# Nanobody variants against Elongin-B

Target, Elongin-B: MDVFLMIRRHKTTIFTDAKESSTVYELKRIVEGILKRPPEEQRLYKDDQLLDDSKTLGDCGFTSQTARPQAPATVGLAFRAGDDSFEALRIDPFSSPPELPDVMKPQDSSSSANEQAVQ

Starting nanobody, numbered sequentially along its chain: QVQLQESGGGLVQPGGSLRLSCAASGFIMMNLQQSWVRQAPGEGREWVSRINHKVNIVYYADSVKGRFTIARDNVKNTLYLLMDSLKSDDTAVYYCARIIHYKNPHTWLLYWGQGTQVTVSS

Modelled complex:
């Protein structure tokens, strides 16, 4: 089953899908490919709970019913700040609820009718 | 580390003009979309303008069409919003945003700048 996630840190959000059977470590590899920080420099959270690399997303409580394309579940992200320390988890709030623009949705995203050529 | 820094806001009279800039730092990436978004006090965020990776495709919200112009300079990695004929309704914090699509795995990276205040009052 697919789960849809927002991986969030400070002013950054990664929208992705994954299998319930995927591990937390595999999710860190996706983060590494985008943000260029290796898994050992990452902490992932559900709410305020630190997630174990070896657990599946399903074991962590992410399900296809609660992590939907229209309402992705949030995964908190913090990076290592020093040799023995990590930054505190901080997700900068939007001043209104986040909205995913239609062009960013993974299914049936066609928006050419609203585009205007500039010459 | 990717950062966006908006600048060029300020206090201006109705009918006036401003140019907003959004400089990207950290590393240079090809973006699917660069955009301006504004938030007036007590309001939700409003998409003002977008420019797609294909440089000839631009769109504007109806509220700003004909008055605002989006432009980008790929050499300086800077996005601009040229605002003319400003009205009190244009008072807001203006943010630039970038949306990057990755194919494998299929993911979207969204990030925002810190915002620059535009105030239009007599």
């Amino acid at each position: 089953m697919d789960v849809f996630l927002m991986i969030r840190r400070h002013k950054t959000t990664i929208f992705t899908d994954a299998k319930e059977s995927s591990t937390v470590y595999e999710l860190k590899r996706i983060v590494e490919g985008i943000l260029k920080r290796p898994p050992e420099e990452q902490r992932l959270y559900k709410d305020d709970q630190l997630l174990d690399d070896s657990k599946t997303l399903g074991d962590c409580g992410f399900t296809s019913q609660t992590a939907r394309p229209q309402a992705p579940a949030t995964v908190g992200l913090a990076f290592r700040a020093g040799d023995d320390s990590f930054e505190a988890l901080r997700i900068d709030p939007f001043s209104s609820p986040p909205e995913l623009p239609d062009v960013m949705k993974p299914q049936d995203s066609s928006s050419s009718a609203n585009e205007q050529a500039v010459q | 580390q990717v950062q966006l820094q908006e600048s060029g806001g300020g206090l201006v009279q109705p009918g006036g003009s401003l140019r907003l800039s959004c400089a990207a730092s950290g590393f240079i990436m090809m973006n699917l979309q660069q955009s301006w978004v504004r938030q007036a006090p007590g309001e939700g965020r409003e998409w003002v303008s977008r420019i797609n990776h294909k440089v000839n495709i631009v769109y504007y919200a109806d509220s700003v069409k004909g008055r605002f112009t989006i432009a980008r300079d790929n050499v300086k990695n800077t996005l601009y919003l040229l605002m003319d004929s400003l009205k009190s309704d244009d008072t807001a914090v203006y943010y630039c945003a970038r949306i990057i699509h990755y194919k494998n795995p299929h993911t979207w990276l969204l990030y925002w700048g810190q915002g620059t205040q535009v105030t239009v009052s007599s």

All structures and binding outcomes here come from prediction, not measurement.

1. In the model, does Ile57Tyr + Trp108Phe tighten or loosen the complex? Binder Ile57 (CDR2) has no steady contact, while Trp108 (CDR3) touches target Phe15, Val103 and Met104. The modelled complex tightens greatly, and this variant becomes the reference. Tyr57 reaches target Glu115, and Phe108 keeps Phe15 and Met104. The smaller ring may let CDR3 settle better, as binder Asn104 and His106 now hydrogen-bond to target Asp17, but either edit could be responsible.

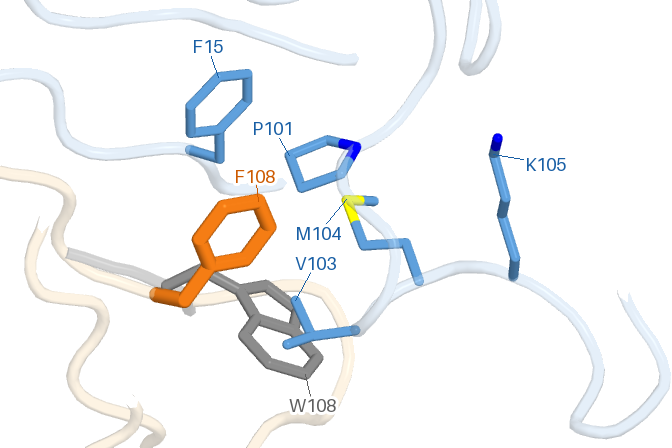
Trp108Phe, with the old side chain gray, the new one orange, and target residues including Phe15 and Met104 blue. The close-ups each come from a single predicted structure, whose polar contacts are dashed; the text follows the consensus of the predictions, so the two can differ.

2. Is Arg50Met + Ile51Met a poorer binder than the reference? In CDR2, Arg50 forms a salt bridge with target Asp102, and Ile51 has no regular partner. Yes, it is predicted to be poorer. Met50 touches target Met104, while Met51 adds no contact. Nonpolar packing may not repay the lost charge pair.

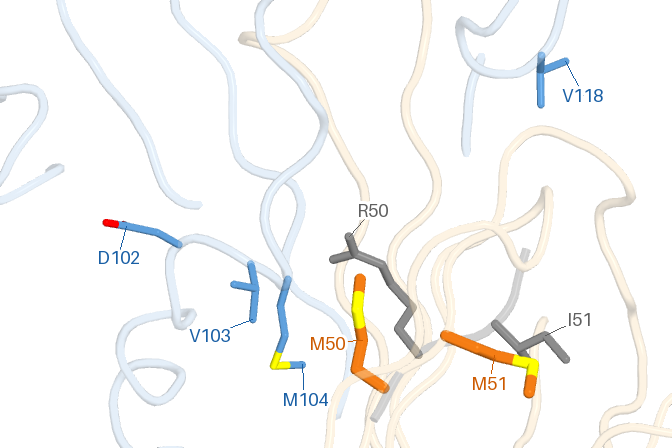
Arg50Met + Ile51Met near target Asp102 and Met104.

3. Is Thr107Ser + Phe108His expected to increase affinity? In CDR3, Thr107 hydrogen-bonds to target Thr16, and Phe108 rests against target Phe15 and Met104. No, a decrease is expected. Ser107 loses the hydrogen bond, and His108 keeps the same neighbours but may be too polar for them.

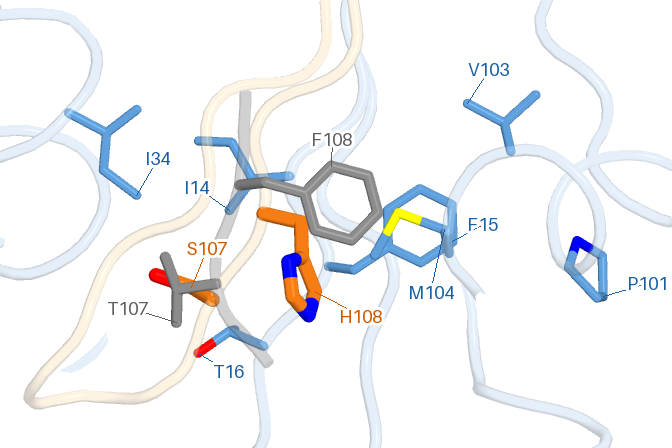
Thr107Ser + Phe108His beside target Phe15, Thr16 and Met104.

4. Is Arg50Ile + Val58Leu + Leu109Tyr likely to harm binding? Arg50 pairs with target Asp102, Val58 (CDR2) touches target Val118, and Leu109 (CDR3) meets target helix residues Ile34 and Leu35. Yes, the predicted harm is large. Ile50 trades the salt bridge for target Pro101 and Met104, Leu58 loses contact, and Tyr109 lies against target Thr12, Ile14 and Ile34. Lost charge and added bulk at 109 may both contribute.

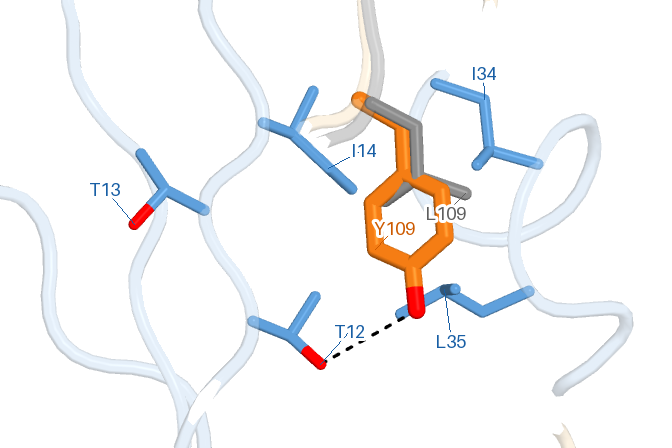
Leu109Tyr among target Thr12, Ile14, Ile34 and Leu35.

5. Does Tyr102Leu + Phe108Tyr + Leu110Tyr weaken the interaction? In CDR3, Tyr102 touches target Ile34, while Phe108 and Leu110 share target Phe15. Yes, the computed interaction weakens. Leu102 keeps Ile34, Tyr108 adds target Val103, and Tyr110 extends to the target loop from Ser95 to Pro97. The added contacts do not explain the decline, though the shifted pose separates binder Trp47 from target Pro101.

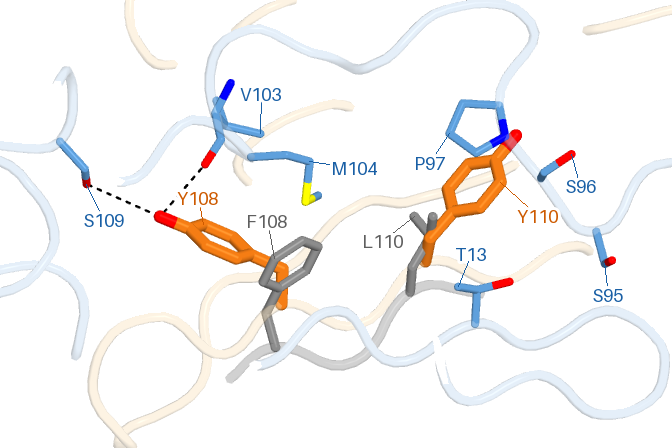
Phe108Tyr + Leu110Tyr near target Thr13, Ser95, Pro97 and Val103.

6. Is Tyr59Thr + Ile99Val + Thr107Val good or bad for binding? Tyr59 (CDR2) touches target Ser112, Ile99 (CDR3) grazes target Val103, and Thr107 bonds to target Thr16. Very bad, the model predicts. Thr59 and Val99 hold no steady contacts. Val107 meets target Ile14, Thr16 and Ile34, but although shaped like threonine it lacks the hydroxyl, and the missing hydrogen bond is a plausible cost.

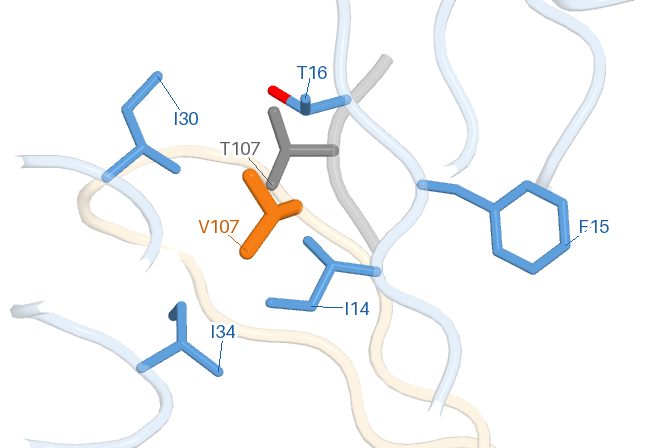
Thr107Val beside target Ile14, Thr16 and Ile34.

7. Does Thr107Val + Phe108Met tighten or loosen the modelled complex? The outgoing pair covers target Phe15, Thr16 and Met104. It loosens the complex greatly. Val107 touches only target Ile34 and Met108 only Phe15, while binder His106 loses its bond to target Asp17. Removing both hydroxyl and ring probably undermines this stretch of CDR3.

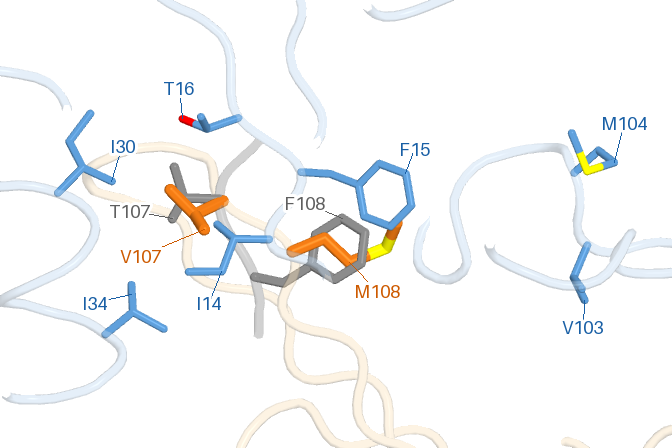
Thr107Val + Phe108Met with target Phe15, Thr16, Ile34 and Met104.

8. Is Tyr59Asp + Ile99Gly a poorer binder than the reference? Tyr59 leans on target Ser112, and Ile99 only brushes target Val103. Yes, poorer binding is predicted. Neither replacement keeps a contact, and binder Trp47 and Tyr57 slip off target Pro101 and Glu115. Lost aromatic packing or glycine's flexibility could be the cause.

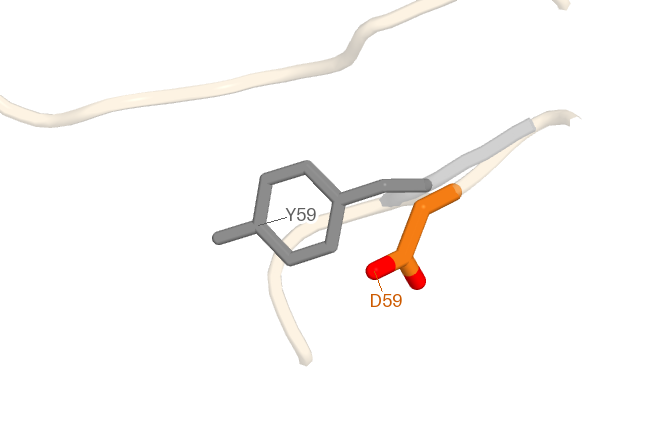
Tyr59Asp, with the old binder laid onto the new pose and no target residue near enough to draw.

9. Is Ile51Leu + Phe108Leu + Leu110Thr expected to raise affinity? Ile51 has no steady partner, while Phe108 and Leu110 form backbone hydrogen bonds with target Phe15 and Thr13, respectively, and both press against Phe15. No, a large drop is expected. No reliable pose emerges, so thinner hydrophobic cover on Phe15 is only a possible explanation.

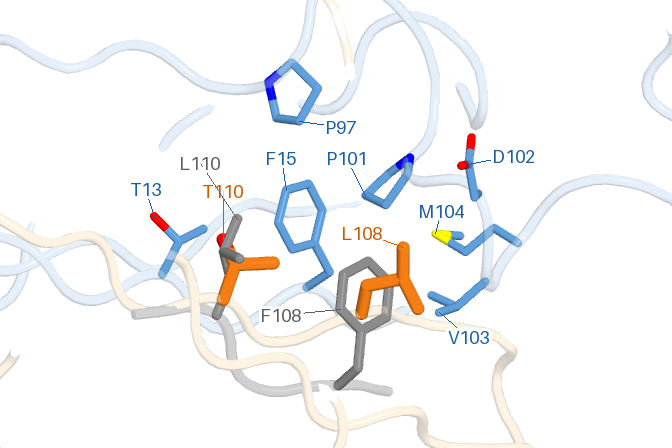
Phe108Leu + Leu110Thr laid onto the reference pose, near target Thr13, Phe15 and Met104.

10. Is Tyr59Asn + Phe108Trp likely to be harmful? Tyr59 contacts target Ser112, and Phe108 contacts target Phe15 and Met104. Yes, binding is predicted to suffer. Asn59 loses Ser112, while Trp108 adds target Val103. Binder Pro105 and Thr107 return to their starting contacts on the target helix, suggesting that the larger ring reseats CDR3, though its effect is not isolated.

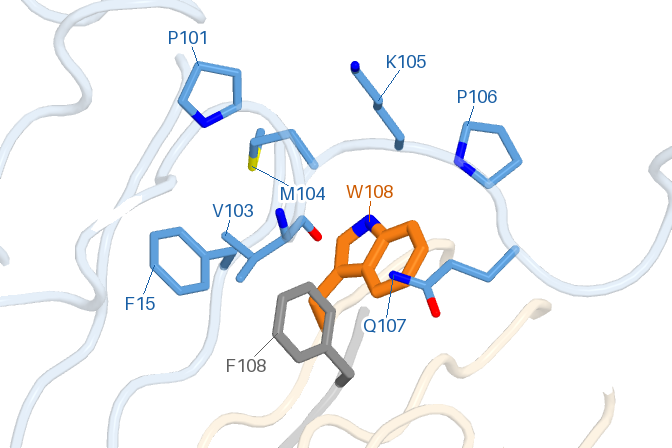
Phe108Trp beside target Phe15, Val103 and Met104.

11. Does Tyr57Pro + Thr107Asn weaken the interaction? Tyr57 touches target Glu115, and Thr107 bonds to target Thr16. Yes, the predicted interaction is far weaker. The pose is too uncertain to assign contacts. Proline may distort CDR2, and asparagine may fit poorly where threonine sits.

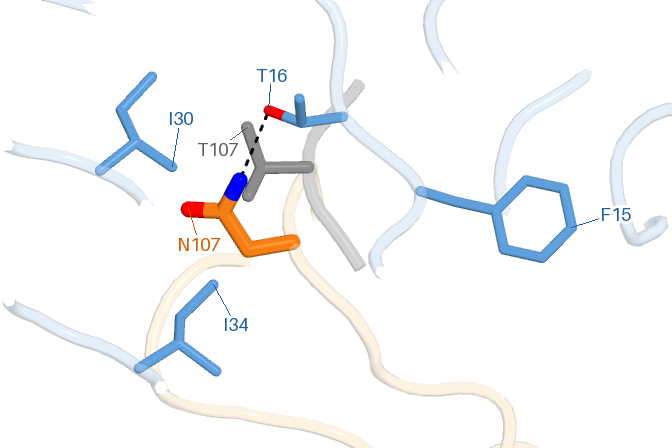
Thr107Asn near target Thr16, Ile30 and Ile34.

12. Is Tyr57Ile + Leu109Ala + Tyr111Phe good or bad for binding? Tyr57 meets target Glu115, Leu109 meets target Ile34 and Leu35, and Tyr111 (CDR3) meets target Thr12. Good, according to the model, and this variant becomes the reference. Ala109 touches target Ile14, and Phe111 keeps Thr12 while gaining Leu35, so the small residue may make room for the less polar ring. Ile57 has no steady contact and binder Asn104 loses its bond to target Asp17, suggesting that neither position is an essential contact.

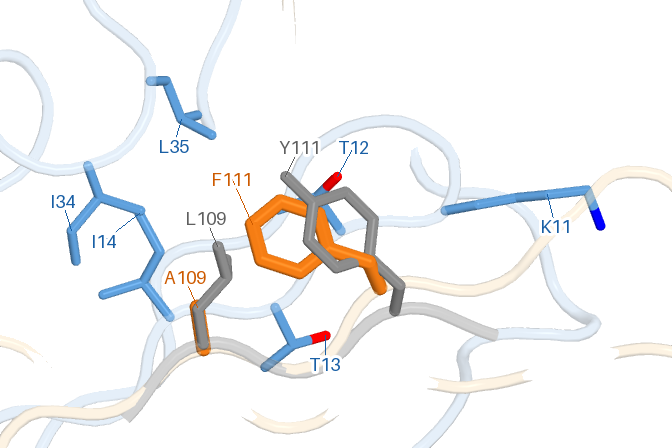
Leu109Ala + Tyr111Phe among target Thr12, Ile14 and Leu35.

13. In the model, does Ile99Val + Thr107Phe tighten or loosen the complex? Ile99 now lacks a steady contact, while Thr107 still bonds to target Thr16. The modelled complex loosens sharply, leaving no dependable pose. A phenyl ring cannot replace threonine's hydrogen bond and may crowd the site.

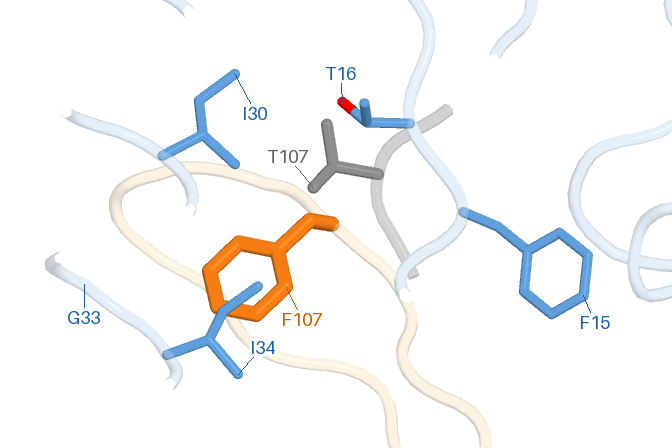
Thr107Phe near target Thr16, Ile30 and Ile34.

14. Is Ile57Thr + Tyr102Ile + Leu110Asp a poorer binder than the reference? Ile57 has no regular partner, Tyr102 covers target Gly33 and Ile34, and Leu110 pairs with the backbone of target Thr13. Yes, it is predicted to be far poorer, and its placement is unresolved. Putting a charge near hydrophobic target Phe15 may be costly, as may losing the ring at binder position 102.

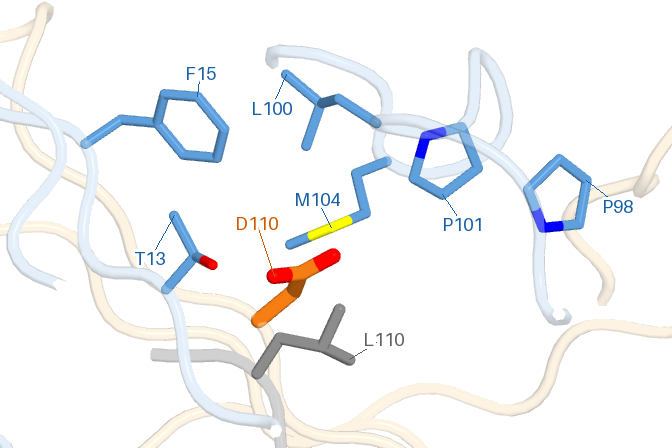
Leu110Asp near target Thr13, Phe15 and Leu100.

15. Is Arg50Phe + Thr107Gly + Phe108Trp expected to increase affinity? Arg50 now just grazes target Glu99, Thr107 bonds to target Thr16, and Phe108 touches target Phe15 and Met104. No, a large decrease is expected. Phe50 reaches Met104, Trp108 retains only Phe15, and Gly107 scarcely meets the target. The lost hydrogen bond and a more flexible CDR3 probably contribute.

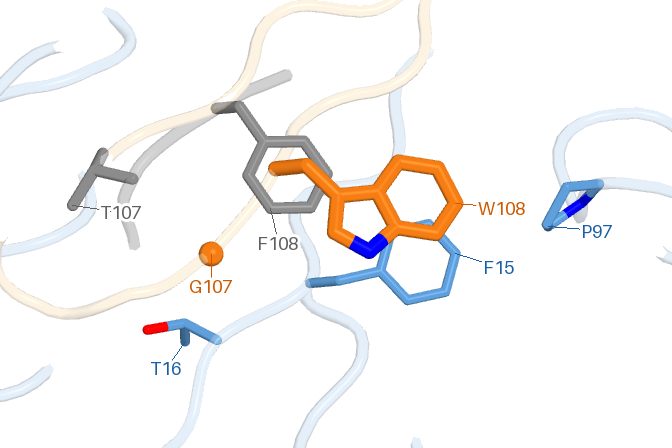
Thr107Gly + Phe108Trp near target Phe15 and Thr16, with the old binder laid onto the new pose.

The best design comes from trial 12. It differs from the start by Trp108Phe + Leu109Ala + Tyr111Phe and is predicted to bind far better, with a confidently modelled interface.

Final nanobody: QVQLQESGGGLVQPGGSLRLSCAASGFIMMNLQQSWVRQAPGEGREWVSRINHKVNIVYYADSVKGRFTIARDNVKNTLYLLMDSLKSDDTAVYYCARIIHYKNPHTFALFWGQGTQVTVSS

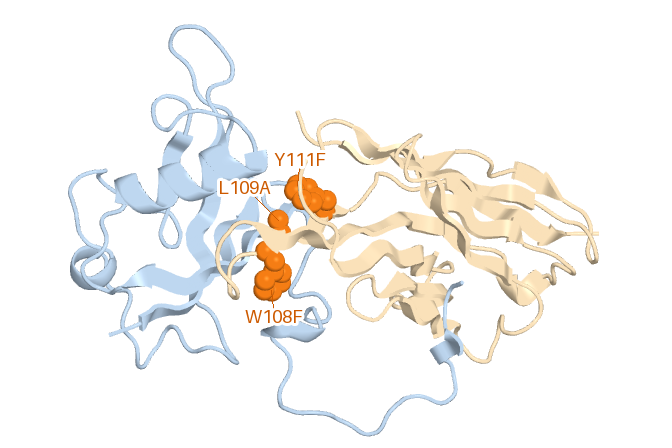
The final complex, with the target pale blue, the binder pale orange and side chains that differ from the start as orange spheres.

The predictions favor a binder that runs along Elongin-B's strand, with backbone hydrogen bonds from binder positions 108, 110 and 112 to target Phe15, Thr13 and Lys11. They favor threonine at 107 to bond with target Thr16, phenylalanine at 108 against target Phe15 and Met104, and leucine at 110. A small Ala109 together with a nonpolar Phe111 suits target Ile14 and Leu35. Around this core, binder Tyr102 covers target Gly33 and Ile34, binder His106 bonds to target Asp17, and framework Arg45, Tyr95 and Trp112 gather on target Phe94.

The predictions disfavor variants that replace Thr107 or Phe108, put a polar or charged residue at 110 or tyrosine at 109, or give up Arg50 or Tyr59. Each of these edits appears only alongside others, so its individual cost remains an inference.